# Side-chain swaps in a minibinder against a Dermabacteraceae phosphohistidine phosphatase

The target was a phosphohistidine phosphatase from Dermabacteraceae, possibly one domain of a longer protein. Its site combined loops and helices bearing charged, polar and nonpolar side chains. All structures and outcomes below were computed, and none was measured.

Target sequence: MRHGKAENSAPTDKERPLASKGVTQARAVGDYLRSQGICPTRVLVSSAQRTRDTWDALRPGLPDFDGDVSVHDEFYATGPAEVLEELHRLPADESVVLVIGHEPVMSSLASHLADEESSDSGATAQVRLGMPTGSVSVFSGRLGSWAELGEDSLSLHALLRG

Starting binder sequence: GKIDWEKIVDENPELFKNITKEGLKKFIKELAAHMKKYPDYEQLTRVYFKLLKIIPPELKELFVELFFRKFFD

Backbone model:
């Protein structure tokens, strides 16, 4: 997931908070996930204010969420490999994982993971154009462990706009 | 017309390894003006990741801030 729309003004870029539109976007994603019966078992969030605010605004849509949330400095100002390395360390019993981060990392990781033959062609094409604020790319796959996560290892089903 | 920014980075590694703060700001401004006329998100993404690996370590925070405010807001 890419964070929702952020305020333009802050002391530093990392401190930019979520704007009111971004809160609405994140709430819409939470409501969508609930409507589809999707509840994360684990959430990994960039340490930037706007990504943490996105989770805070999304979470009320998921009243049954009882999983772990972790904050990651290495998801800010890095590449897709740093996110993938954290995903590789996940326990096998984590069955549904939500990552909240930034462009261009989120769209690059999504394109890397998506198997072209099993993925929705429209969603794949949209992700290559970049992920809008408050959008989530939805994947599934059959992996024996998170260490198997890699190029073409998942099916991209949709890019949802919040 | 259209500029191949990825080729500029690939052919001029010493320019970016030794880039000054002012040179970096100027480069980002020119890239932003070009991307407004000729949008290419895939090229922009590849340029971002290439520069992140090459630019002086002391300029990485400024570089990321400039890119986020211009392209990845």
């Amino acid at each position: 997931m890419r964070h929702g729309k952020a305020e333009n003004s802050a002391p530093t870029d990392k401190e930019r908070p979520l704007a009111s539109k971004g809160v609405t976007q994140a709430r819409a994603v939470g409501d969508y996930l609930r409507s589809q019966g999707i509840c994360p078992t684990r959430v990994l969030v960039s340490s930037a204010q706007r990504t943490r605010d996105t989770w805070d605004a999304l979470r009320p849509g998921l009243p049954d969420f009882d999983g772990d949330v972790s904050v990651h400095d290495e998801f800010y100002a890095t590449g897709p490999a740093e996110v993938l390395e954290e995903l590789h360390r996940l326990p096998a019993d984590e069955s549904v994982v939500l990552v909240i981060g930034h462009e261009p990392v989120m769209s690059s990781l999504a394109s890397h993971l998506a198997d072209e033959e099993s993925s929705d062609s429209g969603a794949t094409a949209q992700v290559r154009l970049g992920m809008p604020t408050g959008s989530v790319s939805v994947f599934s796959g059959r992996l024996g462990s998170w260490a198997e996560l890699g190029e073409d290892s998942l099916s991209l089903h949709a890019l949802l706009r919040g | 017309g259209k500029i191949d920014w990825e080729k500029i980075v690939d052919e001029n590694p010493e320019l970016f390894k030794n880039i000054t703060k002012e040179g970096l700001k100027k480069f980002i401004k020119e890239l932003a003006a070009h991307m407004k006329k000729y949008p290419d998100y895939e090229q922009l993404t590849r340029v971002y990741f290439k520069l992140l690996k090459i630019i002086p370590p002391e300029l990485k925070e400024l570089f990321v801030e400039l890119f986020f405010r211009k392209f990845f807001d």

The 73-residue binder met the target through its fourth and fifth helices and its C-terminal tail. Each step was compared with the working design, the best so far. Swapped residues belong to the binder, and their contact partners to the target.

## The Glu103 loop and the Tyr76 patch

Step 1 swapped Tyr41 to Arg in the fourth helix. The tyrosine had hydrogen-bonded to the target's Glu103 and lain against Pro104, Leu129 and Gly130. With this swap, predicted binding weakened. No reliable pose emerged, so contacts could not explain the loss.

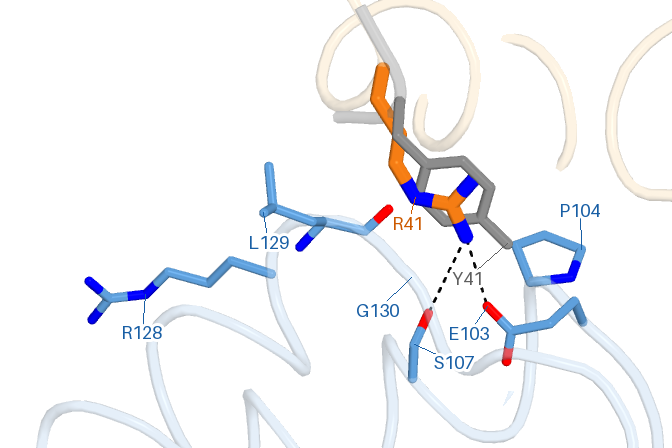
Tyr41 to Arg near Glu103, Pro104 and Leu129, with the old side chain gray, the new one orange and target residues blue. Each close-up shows one of several predicted models, with close polar atoms joined by dashes; some don't hold up in repeat predictions, and the text doesn't count them.

Step 2 swapped Phe68 to Tyr in the fifth helix, where the ring had touched the target's Asp13, Tyr76 and His102. The variant's modelled grip neither tightened nor loosened, and the swap was not kept. Tyrosine had the same neighbours, suggesting that its hydroxyl added little here.

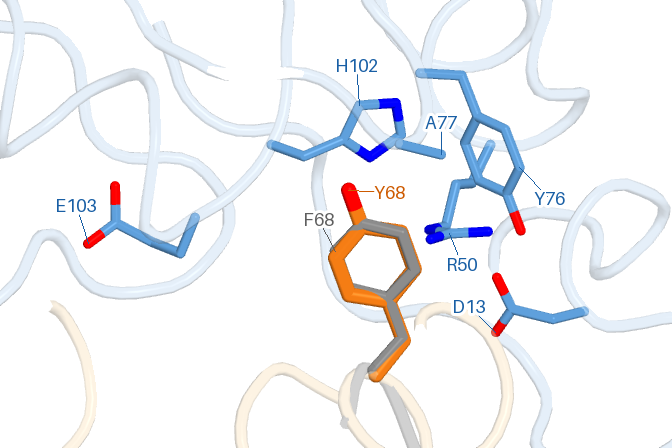
Phe68 to Tyr among the target's Asp13, Tyr76 and His102.

Step 3 combined Tyr41 to Arg, Thr45 to Val and Glu61 to Asp. Tyr41 had bonded to Glu103, Thr45 had rested on Pro104, and Glu61 had lacked a steady partner. The computed verdict was destabilizing for binding. Again there was no dependable pose to interpret.

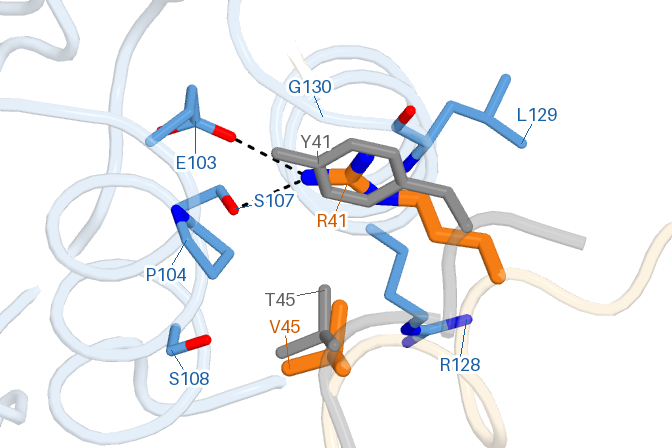
Tyr41 to Arg and Thr45 to Val near the target's Glu103 and Pro104.

Step 4 joined Ile28 to Val with Tyr41 to Arg and Phe68 to Tyr. Ile28, in the third helix, had made no lasting target contact, while the two rings had lain by Glu103 and Tyr76, respectively. With these swaps, predicted binding improved greatly, and the variant became the working design.

Arg41 formed a salt bridge with Glu103 and hydrogen bonds to Ser107 and the Leu129 backbone, a pairing well suited to its charged, hydrogen-donating tip. Tyr68 bonded to the Tyr76 backbone, while Val28 stayed off the interface. Neither Arg41 nor Tyr68 had helped alone, and Val28 was never tested alone, so the gain belonged to the combination.

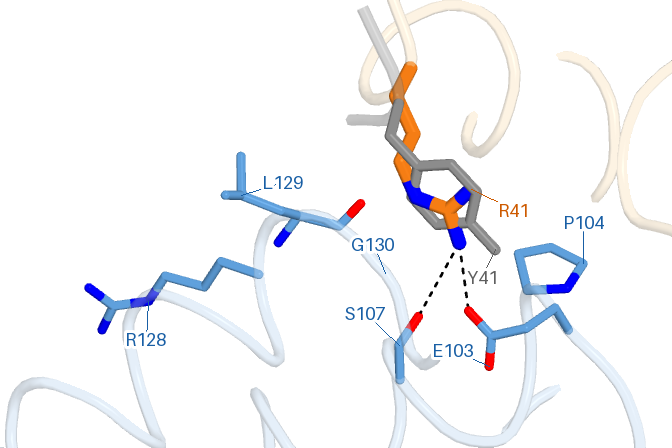
Tyr41 to Arg beside the target's Glu103, Ser107 and Leu129.

## The interface from Arg2 to Pro80

Step 5 swapped Arg41 to Gly, Glu65 to Arg and Asp73 to Thr. Arg41 had paired with Glu103, Glu65 had touched Asp13, and the tail's Asp73 had formed salt bridges with Arg2, Arg16 and Arg50. The predicted grip loosened sharply. No trustworthy pose remained. Losing the arginine's bonds was one plausible cause, although it was not isolated.

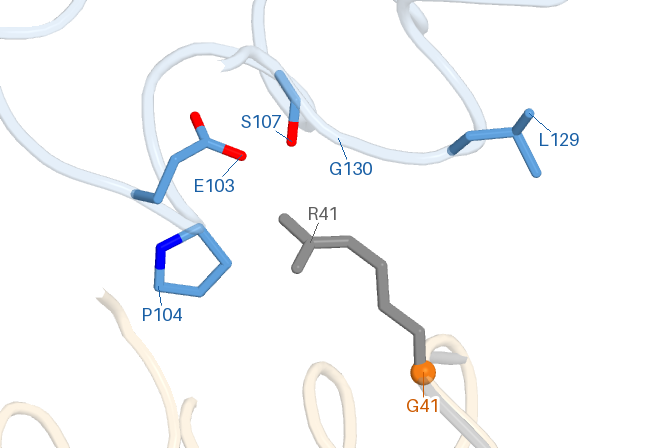
Arg41 to Gly, laid onto the working design's pose, near the target's Glu103, Ser107 and Leu129.

Step 6 swapped Phe49 to Leu, Leu52 to Tyr and Asp73 to Glu. Phe49 had covered Gly79, Pro80, Pro104, Val105 and Ser108, Leu52 had touched Ala77 and Thr78, and Asp73 had faced the target's arginines. The modelled effect on binding was neutral, and the working design stood. Leu49 touched only Pro80, Tyr52 hydrogen-bonded to Glu82, and Glu73 merely grazed its neighbours. Gains and losses may have cancelled.

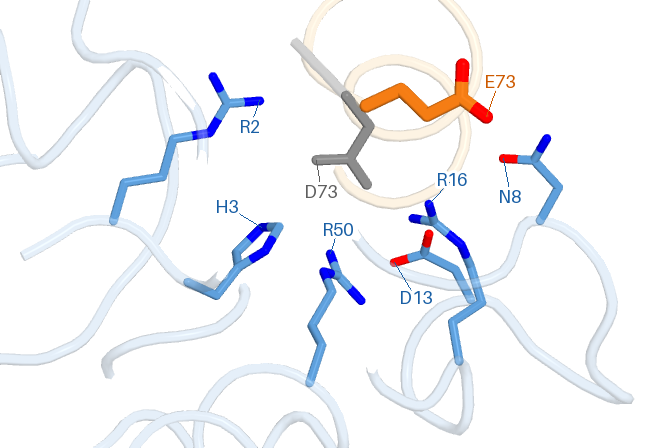
Asp73 to Glu near the target's Arg2, Arg16 and Arg50.

Step 7 swapped Arg69 to Leu and Phe72 to Leu. Arg69 had bonded to the Asn8 backbone, close to the like-charged Arg16. Phe72, in the tail, had lain on Glu103 and Pro104. With this pair, computed binding weakened. Leu69 touched Asp13 but could not make the Asn8 bond, and Leu72 retained only its backbone bond to Arg2. These losses apparently outweighed any relief from charge repulsion.

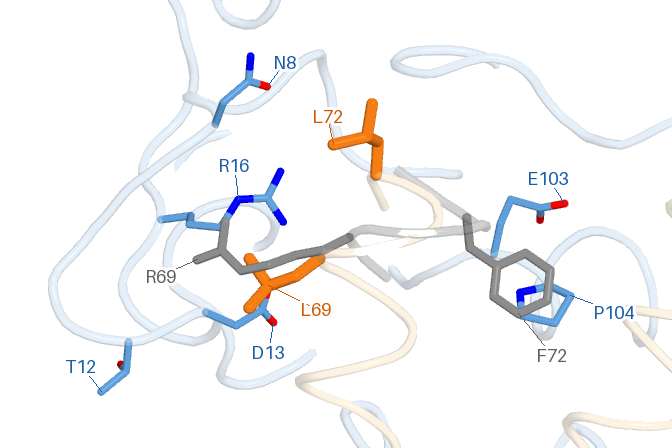
Arg69 to Leu and Phe72 to Leu near the target's Asn8, Asp13, Glu103 and Pro104.

## Around Tyr76 and His102

Step 8 swapped Arg41 to Lys, Val64 to Ile and Tyr68 to Arg. Arg41 had bridged to Glu103, Val64 had sat on Tyr76 and Ala77, and Tyr68 had leaned on Tyr76 and His102. The variant's predicted hold loosened. Ile64 kept its partners, but Lys41 lost Glu103 and Ser107, and Arg68 brought positive charge near the target's Arg50. Either the missing bonds or that repulsion could have contributed.

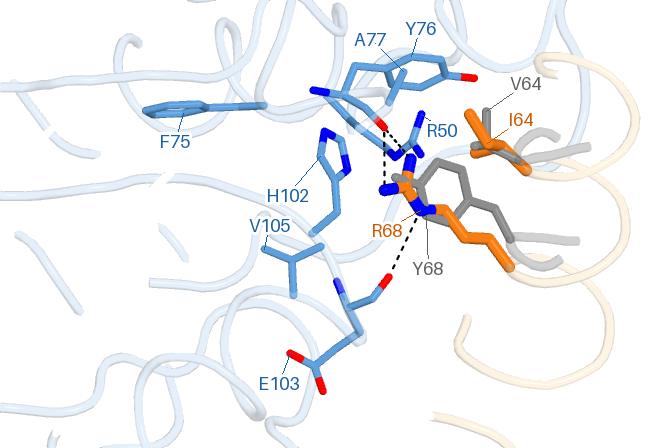
Tyr68 to Arg and Val64 to Ile near the target's Arg50, Tyr76 and His102.

Step 9 swapped only Val64, which had rested on Tyr76 and Ala77, to Trp. The change was predicted to be strongly destabilizing for binding. Trp64 gained hydrogen bonds to Asp13 and Tyr76, but the binder's Tyr68 lost both its bond and its packing with Tyr76. The bulky ring probably crowded out its neighbour.

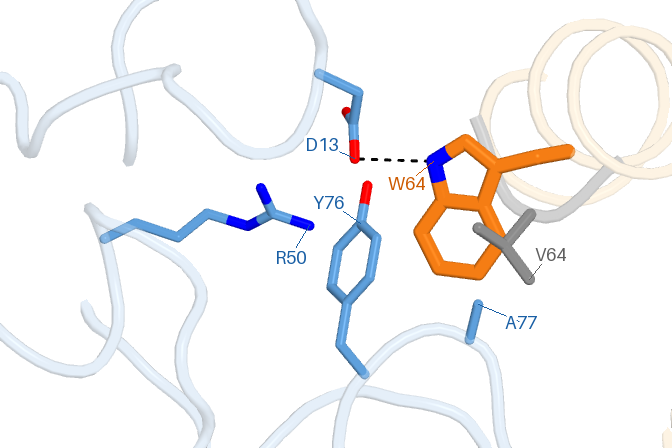
Val64 to Trp beside the target's Asp13, Tyr76 and Ala77.

Step 10 swapped Leu52 to Met, Tyr68 to Trp and Phe72 to Ile. The old residues had touched Ala77 and Thr78, Tyr76 and His102, and Glu103 and Pro104, respectively. With these swaps, modelled binding weakened greatly. The pose was too uncertain to show which was responsible.

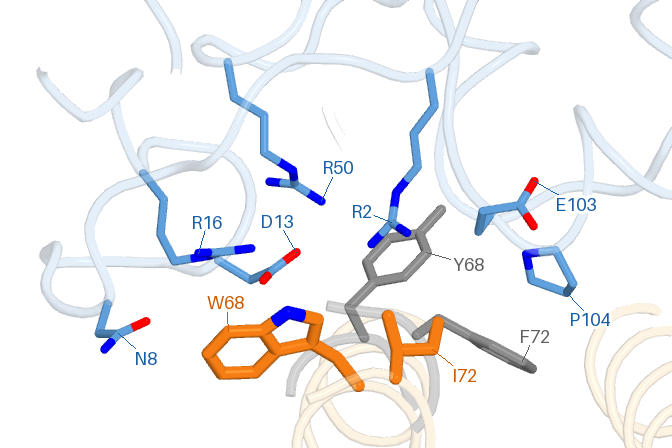
Tyr68 to Trp and Phe72 to Ile near the target's Asp13, Arg50, Glu103 and Pro104.

Step 11 swapped Tyr68 to Phe and Arg69 to Glu. The old side chains had hydrogen-bonded to the backbones of Tyr76 and Asn8, respectively. The computed grip loosened. Phe68 still packed against the target but lacked the hydroxyl, and Glu69 found no steady partner despite the nearby Arg16. The backbone bonds may have mattered more than charge matching.

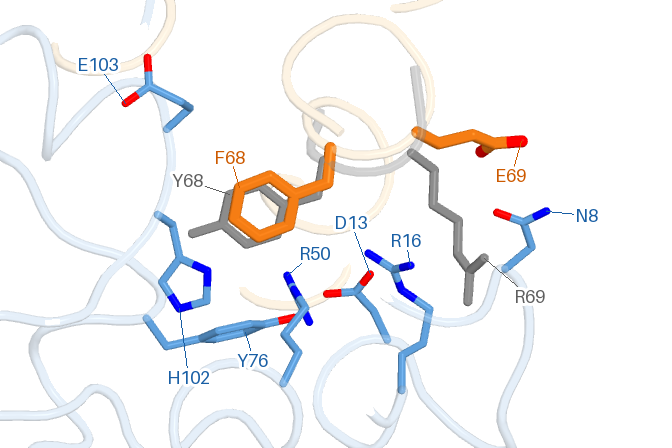
Tyr68 to Phe and Arg69 to Glu near the target's Asn8, Arg16 and Tyr76.

## The Pro104 and Pro80 surface

Step 12 swapped Phe72, which had covered Glu103 and Pro104, to Leu on its own. The predicted verdict was strongly destabilizing for binding. Leu72 reached Glu103 but not Pro104, and the binder's Tyr68 shifted its bond from the Tyr76 backbone to that of Glu103. Aromatic rings pack well on proline, which may explain the preference. Contacts did not show why this swap had cost less alongside Leu69.

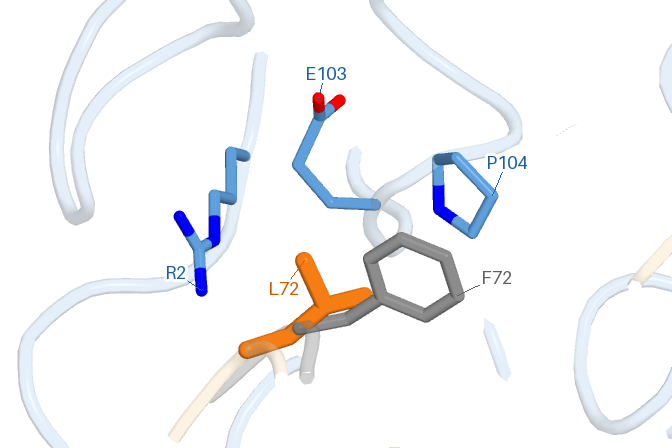
Phe72 to Leu beside the target's Arg2, Glu103 and Pro104.

Step 13 swapped Thr45 to Val and Phe49 to Leu. Thr45 had touched Pro104, and Phe49 had spanned the surface from Gly79 to Ser108. With this pair, predicted binding improved, and both swaps were carried forward. Val45 stayed on Pro104, while Leu49 touched only Pro80. Replacing a hydroxyl with a methyl may have suited the nonpolar proline, but neither swap was isolated.

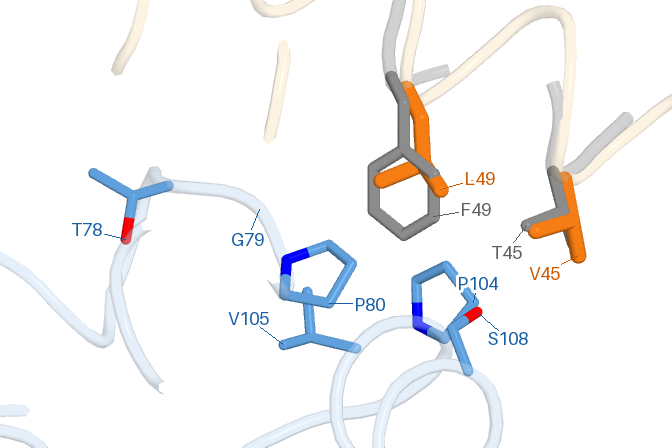
Phe49 to Leu and Thr45 to Val near the target's Pro80, Pro104 and Ser108.

Step 14 swapped Tyr48, a fourth-helix residue resting on Pro104, to Leu. The modelled grip loosened sharply. No credible pose was obtained, though the result suggested that here too a ring served the proline better than leucine did.

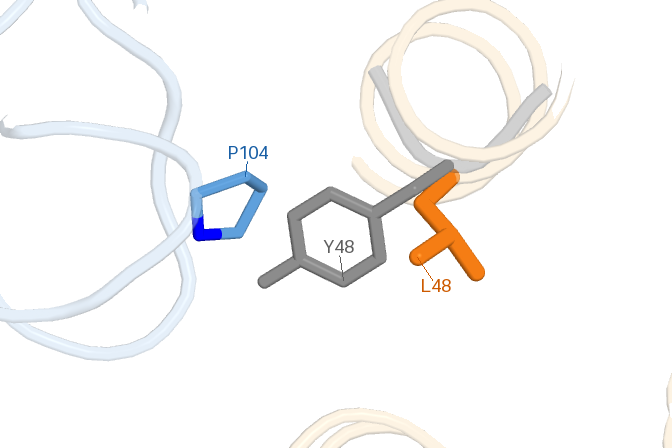
Tyr48 to Leu beside the target's Pro104.

## The arginine cluster and the helical contacts

Step 15 swapped Asp73 to Asn. The aspartate had paired with Arg2, Arg16 and Arg50 and bonded to His3, but had also sat near the like-charged Asp13. The swap was computed to be stabilizing for binding and entered the working design. Asn73 gave up the salt bridges and hydrogen-bonded to Asn8 and Arg16. The neutral amide probably retained useful polar contacts while escaping repulsion from Asp13.

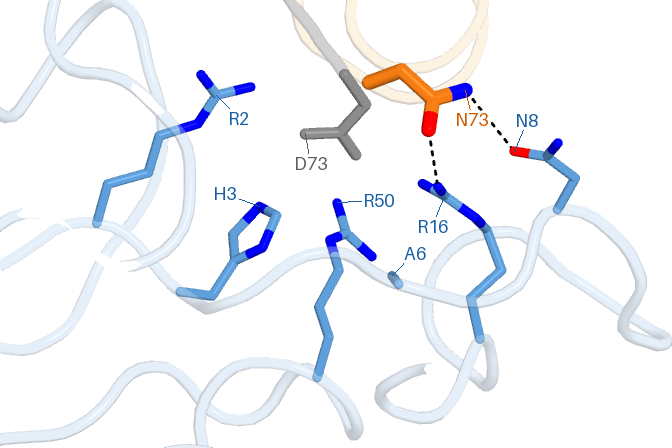
Asp73 to Asn among the target's Arg2, Asn8, Arg16 and Arg50.

Step 16 swapped Val45 to Ile, Leu49 to Val and Val64 to Leu. The old residues had touched Pro104, Pro80, and Tyr76 with Ala77, respectively. With these swaps, predicted binding weakened greatly. Ile45 extended to Ser108, Val49 hardly reached Pro80, and Leu64 kept its partners. The binder's Arg41 and Phe72 lost their bonds to Leu129 and Arg2, suggesting that small size changes had together shifted the fit.

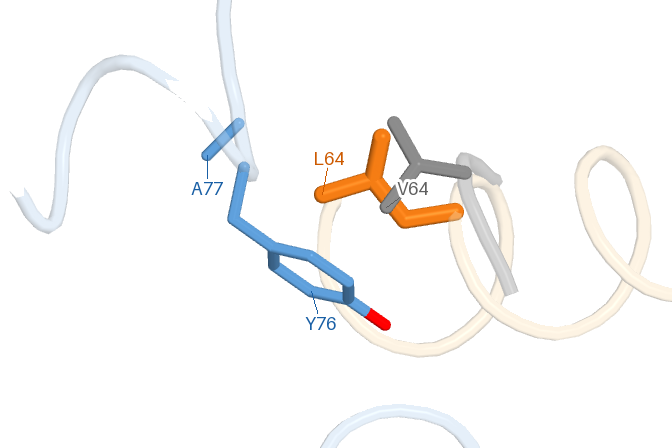
Val64 to Leu beside the target's Tyr76 and Ala77.

Step 17 swapped Val45, still on Pro104, to Tyr. The variant's computed hold loosened sharply. Tyr45 hydrogen-bonded to Glu103, while the binder's Arg41 lost both Glu103 and Ser107. The large ring appeared to have displaced a more valuable interaction.

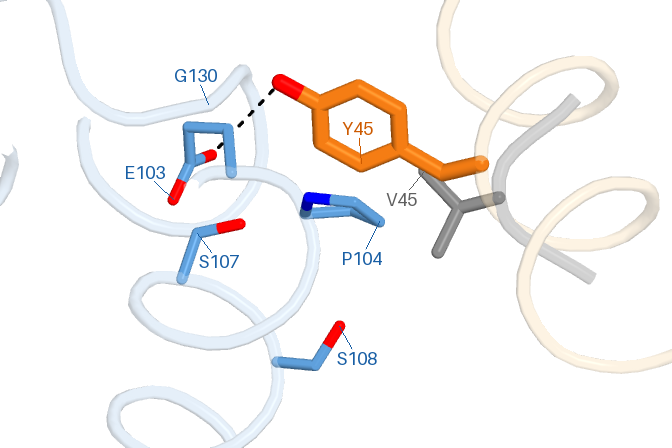
Val45 to Tyr near the target's Glu103, Pro104 and Ser107.

## What the predictions favor

The best design came from step 15 and carried Val28, Arg41, Val45, Leu49, Tyr68 and Asn73. It was predicted to bind far better than the start, with a confidently modelled interface.

Final binder sequence: GKIDWEKIVDENPELFKNITKEGLKKFVKELAAHMKKYPDREQLVRVYLKLLKIIPPELKELFVELFYRKFFN

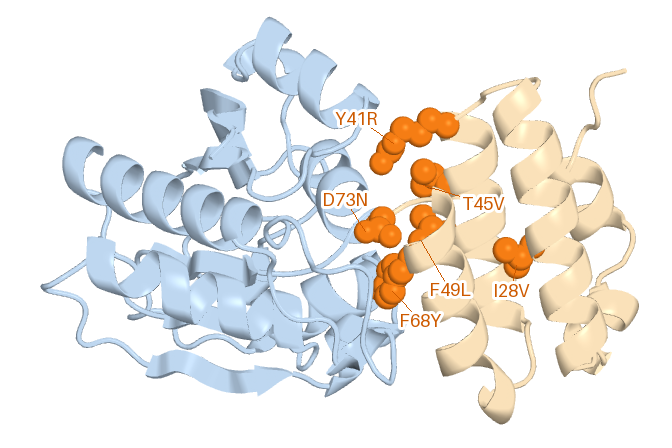
The final complex, with the target pale blue, the binder pale orange and side chains differing from the start as orange spheres.

The predictions favored aromatic rings at binder positions 48 and 72 against the target's Pro104, with a small nonpolar residue at 45. Leucine at 49 sufficed for Pro80, and compact Val64 suited Tyr76 and Ala77. Arg41, facing Glu103, Ser107 and Leu129, and Tyr68, bonding to the Tyr76 backbone, were favored together in the presence of Val28. Near Asn8 and Arg16, the models preferred a neutral amide at 73 and, less certainly, the hydrogen-donating Arg69.

They disfavored leucine at 48 or 72 and bulky rings at 45 or 64, where new hydrogen bonds came at the expense of those made by neighbouring binder residues.